# Minibinder variants against a bacterial ABC transporter related protein

The site on this bacterial ABC transporter related protein posed a mixed chemical problem. Tyrosines and aliphatic side chains offered surface to bury, but they lay among arginines and loop backbone groups that are costly to strip of water. The binder was a 66-residue minibinder with three helices.

Target sequence: MPRYMLEVDAIAKVFPVPRKSRPNDPASADPRHRGGAFHAVGELSFAAPAGAIVGLLGDNGAGKTTLLRMLSTALTPTRGSARIDGLDVVRDARAVRKRIGFLSGSTGIYGRLTPREMVSYYGALHGMDASAVRARVAALFAALDIESYADRRNDSLSTGMKQKVSIARTLVHDPAVVIFDEPTTGLDVSAAETVVEILARCRDEGKTVLFSTHHMHEVERLCDHVVVLSRGALRFEGSCQELRARTGEDALDRAFLQVIDRERAPAGARDGDRADDQLGDQERA

Starting binder: MSKETRDELERLLESVQKYADKYNVSVDEISDKYFEVANEYSDDVPLAIQAKEAIKKVLKEEDEAQ

Co-folded model of the target and the binder:
């Protein structure tokens, strides 16, 4: 059974633009602005197998957060559909929420609670009884190395410690699918490494992991499957190996740049290494 | 955790579950919004007052739909 845990079919999101937000200035025009609306995600399709780590790669503004919000049931698609574990994110939204954990980029935690209090609260929100919550929290805090600060106020924690608490919160109801929106952004190198190891552990436990990033080294290190997004459109889907093969680039960051549209800055005066730069330019013309 | 804080968290939990069910939205999303609002208050403001303000923000569109 080649079963896909995640199936996305021509999903799209269009936002109305208020009349007061009227840019007639061509320099500010994004081509996704059409007919008084912003086409944040154009109809796109991809699939991901169970037990994989899927990297959603793209620059800021490429539509990654909008896509992840639709997949997490936080935002209703304008068109198209998506299924998680065979469940439709619109029709079966309640069932999908039991199967997923979603960590957004705005994952503030409440400063006056401790990690134990906060993660336990979220366990109760998901309908777990008190003994189940205690057991789950103990297992998570051991696995994430939170025990030494589990009873300190959240506002006393480092940014990296807070991120681990947010991850524990996301995992408390034991979701089969975890969705992380740029989970390493704003962390120092050491804390980012810890998060990367946690994502790998989720995969090793049999979970399907979807995370967004604009850092090629995270994709190269973690991802079994890559989805490249640029200006709301899917530009590539496949393995990192396939991405290198399709582009002829050994370096993943160069392969990424080759598959996306990028506007050429007005010509600089760089005559010496024109050949290397020229490859990227020809694909844009 | 103090008894007062526990009582307030239980009331918040019940309110969040009720509104999440009624409007078919994530309990996590409502609670994240609550805690975002609550962090704007100083530590000396009771949790119950913070919860009331956060719930008001979530409910604005409901009042007009009713």
């Amino acid at each position: 059974m080649p079963r896909y845990m995640l199936e996305v079919d021509a999903i799209a999101k269009v936002f109305p633009v208020p009349r007061k937000s009227r840019p007639n200035d061509p320099a500010s025009a994004d081509p996704r602005h059409r007919g008084g609306a912003f086409h944040a995600v154009g109809e796109l399709s991809f699939a991901a197998p169970a037990g994989a780590i899927v990297g959603l790669l793209g620059d800021n503004g490429a539509g990654k957060t909008t896509l992840l919000r639709m997949l997490s049931t936080a935002l209703t698609p304008t068109r198209g559909s998506a299924r998680i574990d065979g469940l439709d994110v619109v029709r079966d939204a309640r069932a999908v929420r039991k199967r997923i954990g979603f960590l957004s980029g705005s994952t503030g935690i409440y400063g006056r609670l401790t990690p134990r209090e906060m993660v336990s609260y979220y366990g109760a929100l998901h309908g777990m009884d008190a003994s189940a919550v205690r057991a789950r929290v103990a297992a998570l805090f051991a696995a994430l190395d939170i025990e030494s600060y589990a009873d300190r106020r959240n506002d006393s924690l480092s940014t990296g410690m807070k991120q681990k608490v947010s991850i524990a919160r996301t995992l408390v109801h034991d979701p089969a699918v975890v969705i992380f929106d740029e989970p390493t952004t704003g962390l120092d190198v050491s804390a980012a490494e810890t998060v990367v190891e946690i994502l790998a552990r989720c995969r090793d436990e049999g979970k399907t992991v979807l995370f967004s990033t604009h850092h090629m080294h995270e994709v190269e290190r973690l991802c079994d499957h890559v989805v490249v997004l640029s200006r709301g459109a899917l530009r590539f889907e496949g393995s990192c190996q396939e991405l290198r093969a399709r582009t002829g680039e050994d370096a993943l960051d160069r392969a990424f740049l080759q598959v996306i549209d990028r506007e050429r800055a007005p010509a600089g005066a760089r005559d010496g290494d024109r050949a290397d730069d020229q490859l990227g330019d020809q694909e844009r013309a | 955790m103090s008894k007062e804080t526990r009582d307030e968290l239980e009331r918040l939990l019940e309110s969040v579950q009720k509104y999440a069910d009624k409007y078919n939205v994530s309990v996590d999303e409502i609670s994240d919004k609550y805690f975002e609002v609550a962090n704007e208050y100083s530590d000396d403001v009771p949790l119950a007052i913070q919860a009331k303000e956060a719930i008001k923000k979530v409910l604005k569109e409901e009042d007009e739909a009713q």

Every structure and binding outcome here came from computation rather than experiment. Each trial mutated the incumbent, the best binder so far, and was judged against it.

## Trial 1: glutamine in place of Leu9

Glutamine at position 9 was predicted to be strongly unfavorable. The leucine had rested against target Leu113 and Tyr121, and the variant could not be placed reliably. A polar amide probably suited this greasy patch poorly. The starting design remained the incumbent.

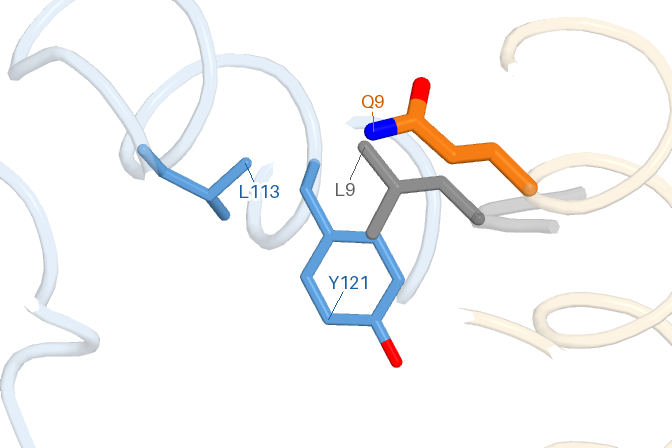
Glutamine in place of Leu9 near target Leu113 and Tyr121, with the old side chain gray, the new one orange and target residues blue. Dashes in these pictures mark polar contacts in a single prediction; the discussion ignores those that don't recur across predictions.

## Trial 2: valine in place of Asn39

The computed effect of this valine was severely detrimental. Asn39 had hydrogen-bonded to the backbone of target Ile109 and Gly111 while touching Tyr110. Valine's side chain cannot form such bonds, which may explain why no dependable complex emerged. Asparagine stayed.

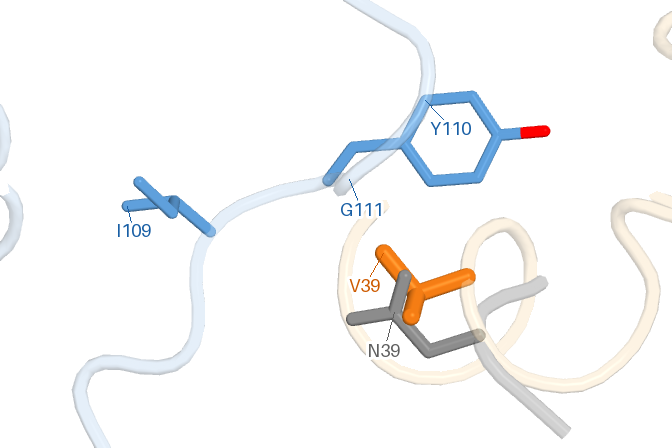
Valine in place of Asn39, overlaid on the earlier pose, with target Ile109, Tyr110 and Gly111.

## Trial 3: arginine in place of Leu12, phenylalanine in place of Ala20, asparagine in place of Asp43

When it came to this trio, predicted binding got far worse, and it was dropped. Leu12 had contacted target Tyr121, Ala20 had grazed Arg94, and Asp43 had engaged Arg112 and formed a salt bridge with Arg153. The new pose was uncertain, leaving buried charge, crowding and a lost ion pair as possible causes.

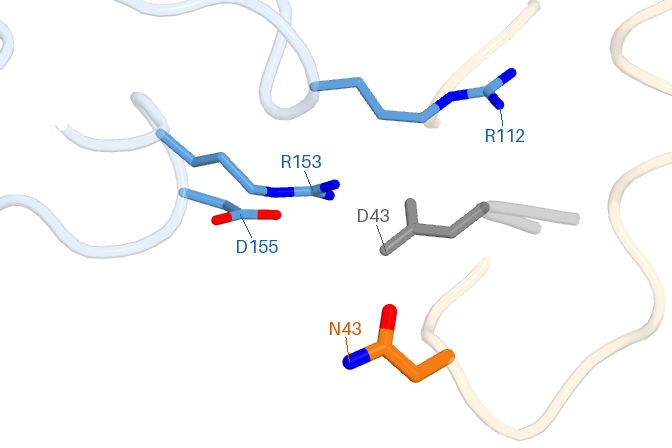
Asparagine in place of Asp43, overlaid on the earlier pose, with target Arg112, Arg153 and Asp155.

## Trial 4: tyrosine in place of Met1, methionine in place of Val27, tryptophan in place of Pro46

With these mutations, modelled engagement of the target was far poorer than the incumbent's. Met1 had touched target Glu117 and Val27 had met Leu125 and His126, while Pro46 had no lasting partner. All three side chains grew, but without a trustworthy pose the cause stayed unresolved. None was kept.

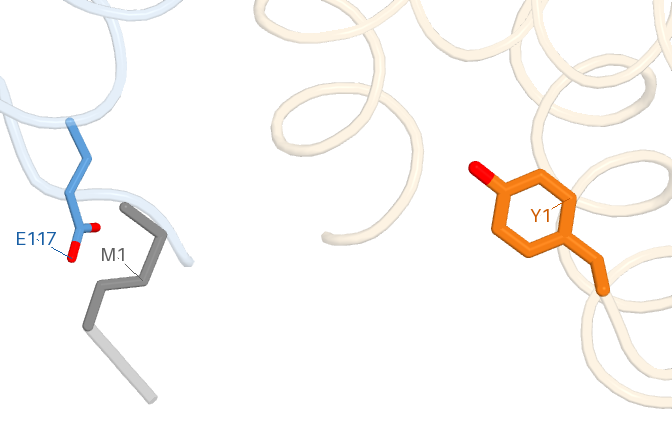
Tyrosine in place of Met1, overlaid on the earlier pose, with target Glu117.

## Trial 5: lysine in place of Val16, alanine in place of Ser26 and Gln50

This entry was computed as highly unfavorable and set aside. Val16 had leaned on target Leu125, whereas Ser26 had only brushed Arg97, and Gln50 had skimmed Tyr110 and Arg112. The variant found no convincing placement. Charge beside the leucine was one suspect, although the alanines could not be cleared.

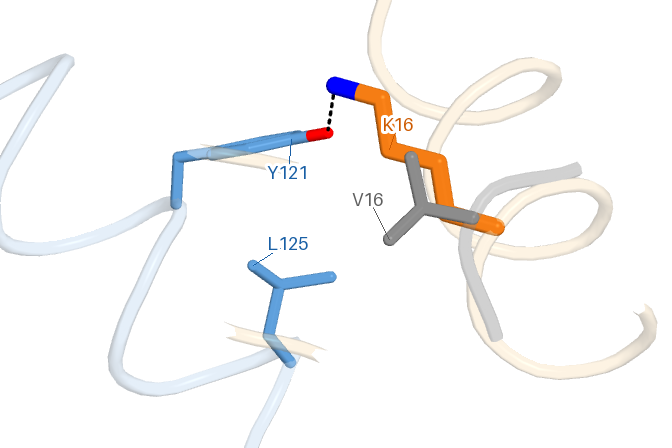
Lysine in place of Val16, with target Tyr121 and Leu125.

## Trial 6: isoleucine in place of Leu9, tyrosine in place of Ser26, phenylalanine in place of Asp32

Predicted binding after these mutations was much weaker, and the incumbent stood. Phenylalanine could reproduce neither Asp32's hydrogen bond to target Tyr122 nor its salt bridge with Arg169. Altered branching beside target Leu113 or bulk near Arg97 might also have hurt, but the geometry was too uncertain to tell.

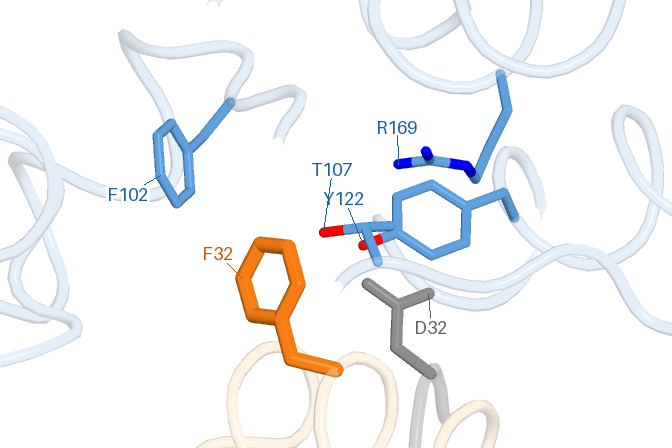
Phenylalanine in place of Asp32, with target Phe102, Thr107, Tyr122 and Arg169.

## Trial 7: lysine in place of Leu13, alanine in place of Val16, asparagine in place of Asp32

This combination was predicted to be strongly favorable and became the incumbent. Leu13 had touched target Ala124 alone, but Lys13 also reached Tyr121 and Leu125, plausibly through its long hydrocarbon stem. Ala16 only grazed those two residues, relinquishing valine's closer contact with Leu125. Asn32 lost the salt bridge to target Arg169 but still hydrogen-bonded to Tyr122, adding a backbone hydrogen bond there and contact with Thr107. No single mutation could be credited.

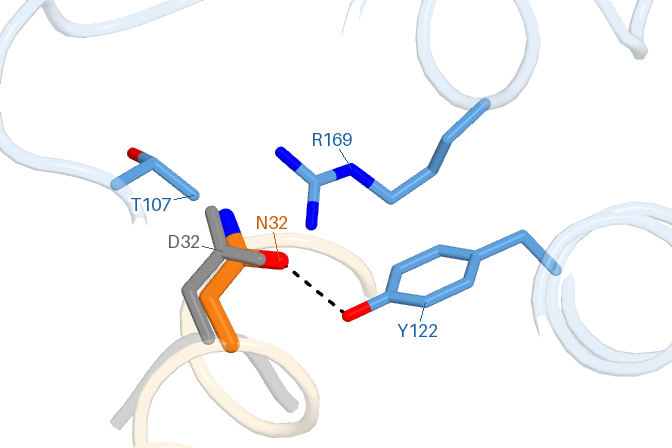
Asparagine in place of Asp32, with target Thr107, Tyr122 and Arg169.

## Trial 8: tyrosine in place of Ser31

The modelled effect of this tyrosine was sharply detrimental. Ser31 had nestled against target Tyr121 and Tyr122, hydrogen-bonding to the former. No reliable pose remained, suggesting that the space could not hold another ring. Serine was retained.

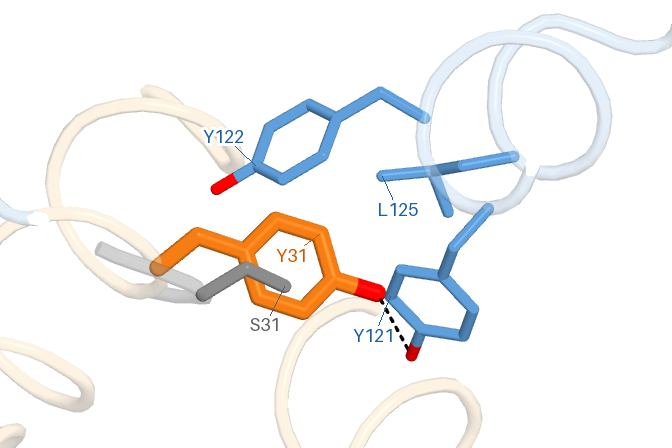
Tyrosine in place of Ser31, with target Tyr121, Tyr122 and Leu125.

## Trial 9: proline in place of Val27

As for proline at position 27, predicted binding stayed about where it was. It preserved valine's contact with target Leu125 but lost His126. Proline is often tolerated at the start of a helix, where this one sat. The incumbent kept valine.

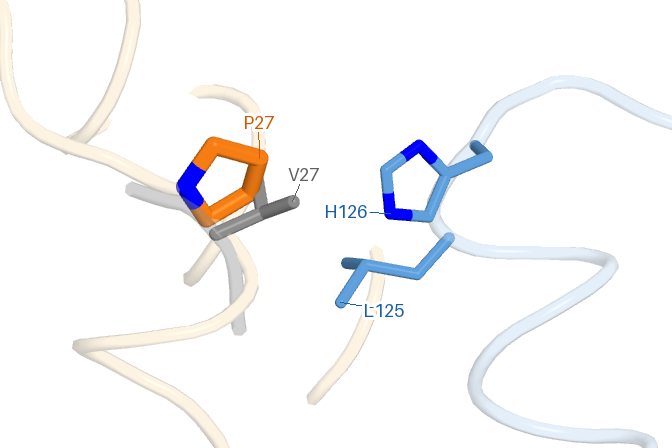
Proline in place of Val27, with target Leu125 and His126.

## Trial 10: tryptophan in place of Phe35, tyrosine in place of Asn39 and Ala65

With these aromatics installed, the target was predicted to be engaged less well than by the incumbent. Trp35 retained contacts with target Tyr110, Leu113 and Tyr121, touched Met118 and hydrogen-bonded to Tyr122. Tyr65 rested on target Phe15, where alanine had only skimmed the target's Lys13. Tyr39, however, lost the backbone bonds to target Ile109 and Gly111, a plausible cause given the earlier valine result. All three were discarded.

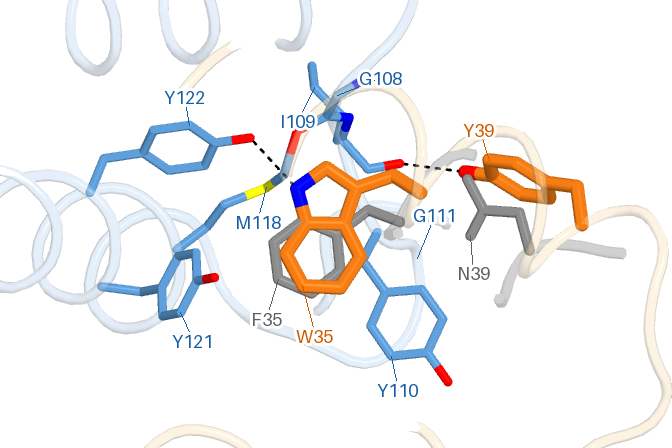
Tryptophan in place of Phe35 and tyrosine in place of Asn39, with target Gly108 through Gly111, Met118, Tyr121 and Tyr122.

## Trial 11: tryptophan in place of Ser31, leucine in place of Asn32, tyrosine in place of Ala38

This entry was computed as very unfavorable and went no further. The mutations removed the side chains that had hydrogen-bonded to target Tyr121 and Tyr122, and enlarged an alanine lying against Tyr110. With no credible complex to inspect, overcrowding along the binder's second helix remained an inference.

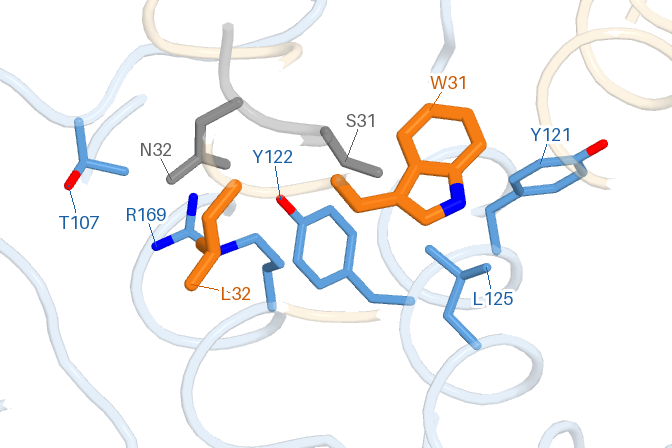
Leucine in place of Asn32 and tryptophan in place of Ser31, with target Thr107, Tyr121, Tyr122, Leu125 and Arg169.

## Trial 12: tryptophan in place of Asp21

Expected binding after this mutation was about the same. The backbone hydrogen bond to target Arg94 survived, while the salt bridge gave way to packing against that arginine, perhaps an even trade. Aspartate stayed.

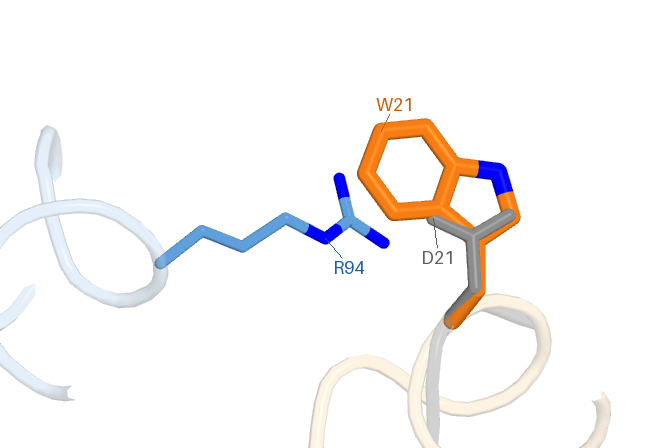
Tryptophan in place of Asp21, with target Arg94.

## Trial 13: phenylalanine in place of Leu47

Phenylalanine here was predicted to be highly favorable and joined the incumbent. Like leucine, it reached from the third helix to target Tyr110, so the gain may have reflected a better fit between two rings. Elsewhere, binder Ser26 settled against target Arg97, and binder Asp43 lost its packing against Arg112.

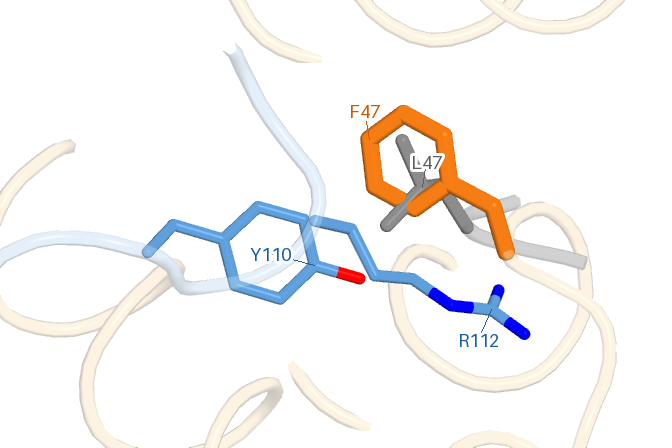
Phenylalanine in place of Leu47, the old binder overlaid on the new pose, with target Tyr110 and Arg112.

## Trial 14: tryptophan in place of Asn24

The computed effect of this loop mutation was strongly detrimental, and it was rejected. Tryptophan lay against target Ala93 and Arg94 and kept a backbone bond to Arg97, but forfeited asparagine's side-chain hydrogen bonds to both arginines. Binder Asp21 also lost its backbone bond to Arg94. Packing apparently could not replace these polar contacts.

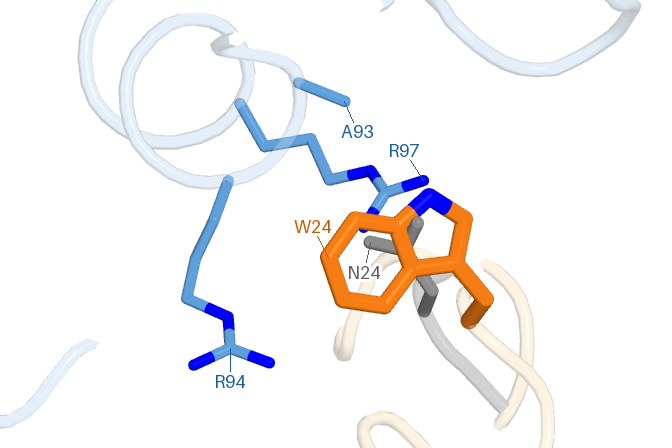
Tryptophan in place of Asn24, with target Ala93, Arg94 and Arg97.

## Trial 15: phenylalanine in place of Glu8, aspartate in place of Asn24, tyrosine in place of Glu62

For this set, predicted binding got better, and all three were carried forward. Phe8 reached target Tyr110, whereas glutamate had lacked a steady partner. Asp24 turned hydrogen bonds with target Arg94 and Arg97 into salt bridges, retaining the backbone bond to Arg97. Position 62 made no persistent contact before or after. Binder Asp43 and Phe47 also gained packing against target Arg112. Either the new ring or the charge pairing could have driven the improvement.

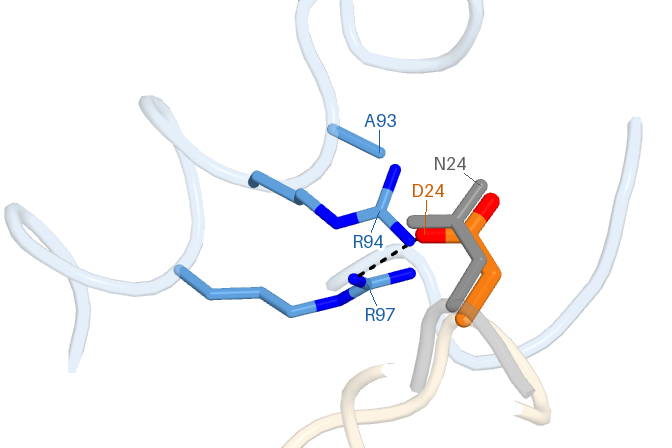
Aspartate in place of Asn24, with target Ala93, Arg94 and Arg97.

## Trial 16: aspartate in place of Ser26

With this aspartate, modelled engagement roughly matched the incumbent's. Both side chains lay against target Arg97, and the added charge formed no salt bridge, perhaps explaining the tie. Serine was kept.

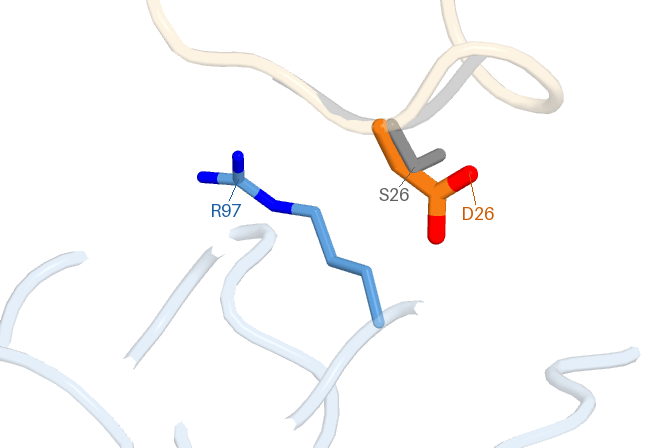
Aspartate in place of Ser26, with target Arg97.

## The resulting design

The variant from trial 15 ranked best overall, with predicted binding far better than the start's. It differed by carrying Phe8, Lys13, Ala16, Asp24, Asn32, Phe47 and Tyr62.

Final binder: MSKETRDFLERLKESAQKYADKYDVSVDEISNKYFEVANEYSDDVPFAIQAKEAIKKVLKEYDEAQ

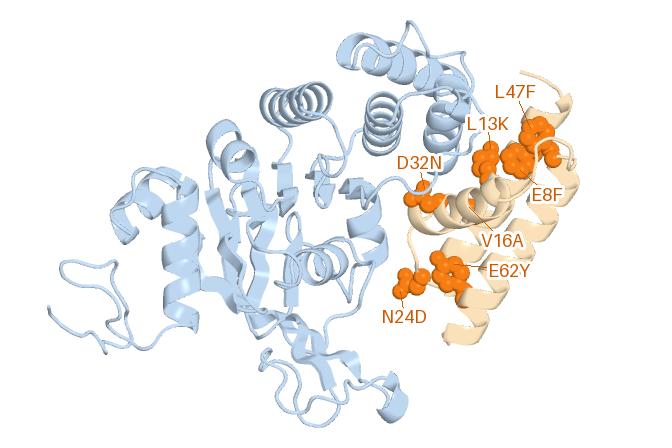
The whole final complex, target pale blue and binder pale orange, with side chains that differ from the start as orange spheres.

## What this target wants from a binder

The predictions favored nonpolar cover for the target's tyrosine-rich center. Binder Leu9, Leu12 and the stem of Lys13 met target Tyr121, while Phe35 spanned Tyr110 to Tyr122. Aromatic contact with target Tyr110 was favored at binder position 47, and possibly at 8.

Around that center, they favored compact polar side chains: Ser31 against target Tyr121, Asn32 bonding to Tyr122 and Arg169, and Asn39 reaching the Gly111 backbone. Binder Asp24 paired with target Arg94 and Arg97, and Asp43 with Arg153, although neither charge was tested alone. Binder positions 21, 26 and 27 each tolerated a substitution without gain.

The predictions argued against a polar amide at binder position 9, large rings at 24 or 31, and giving up the hydrogen-bonding amide at 39.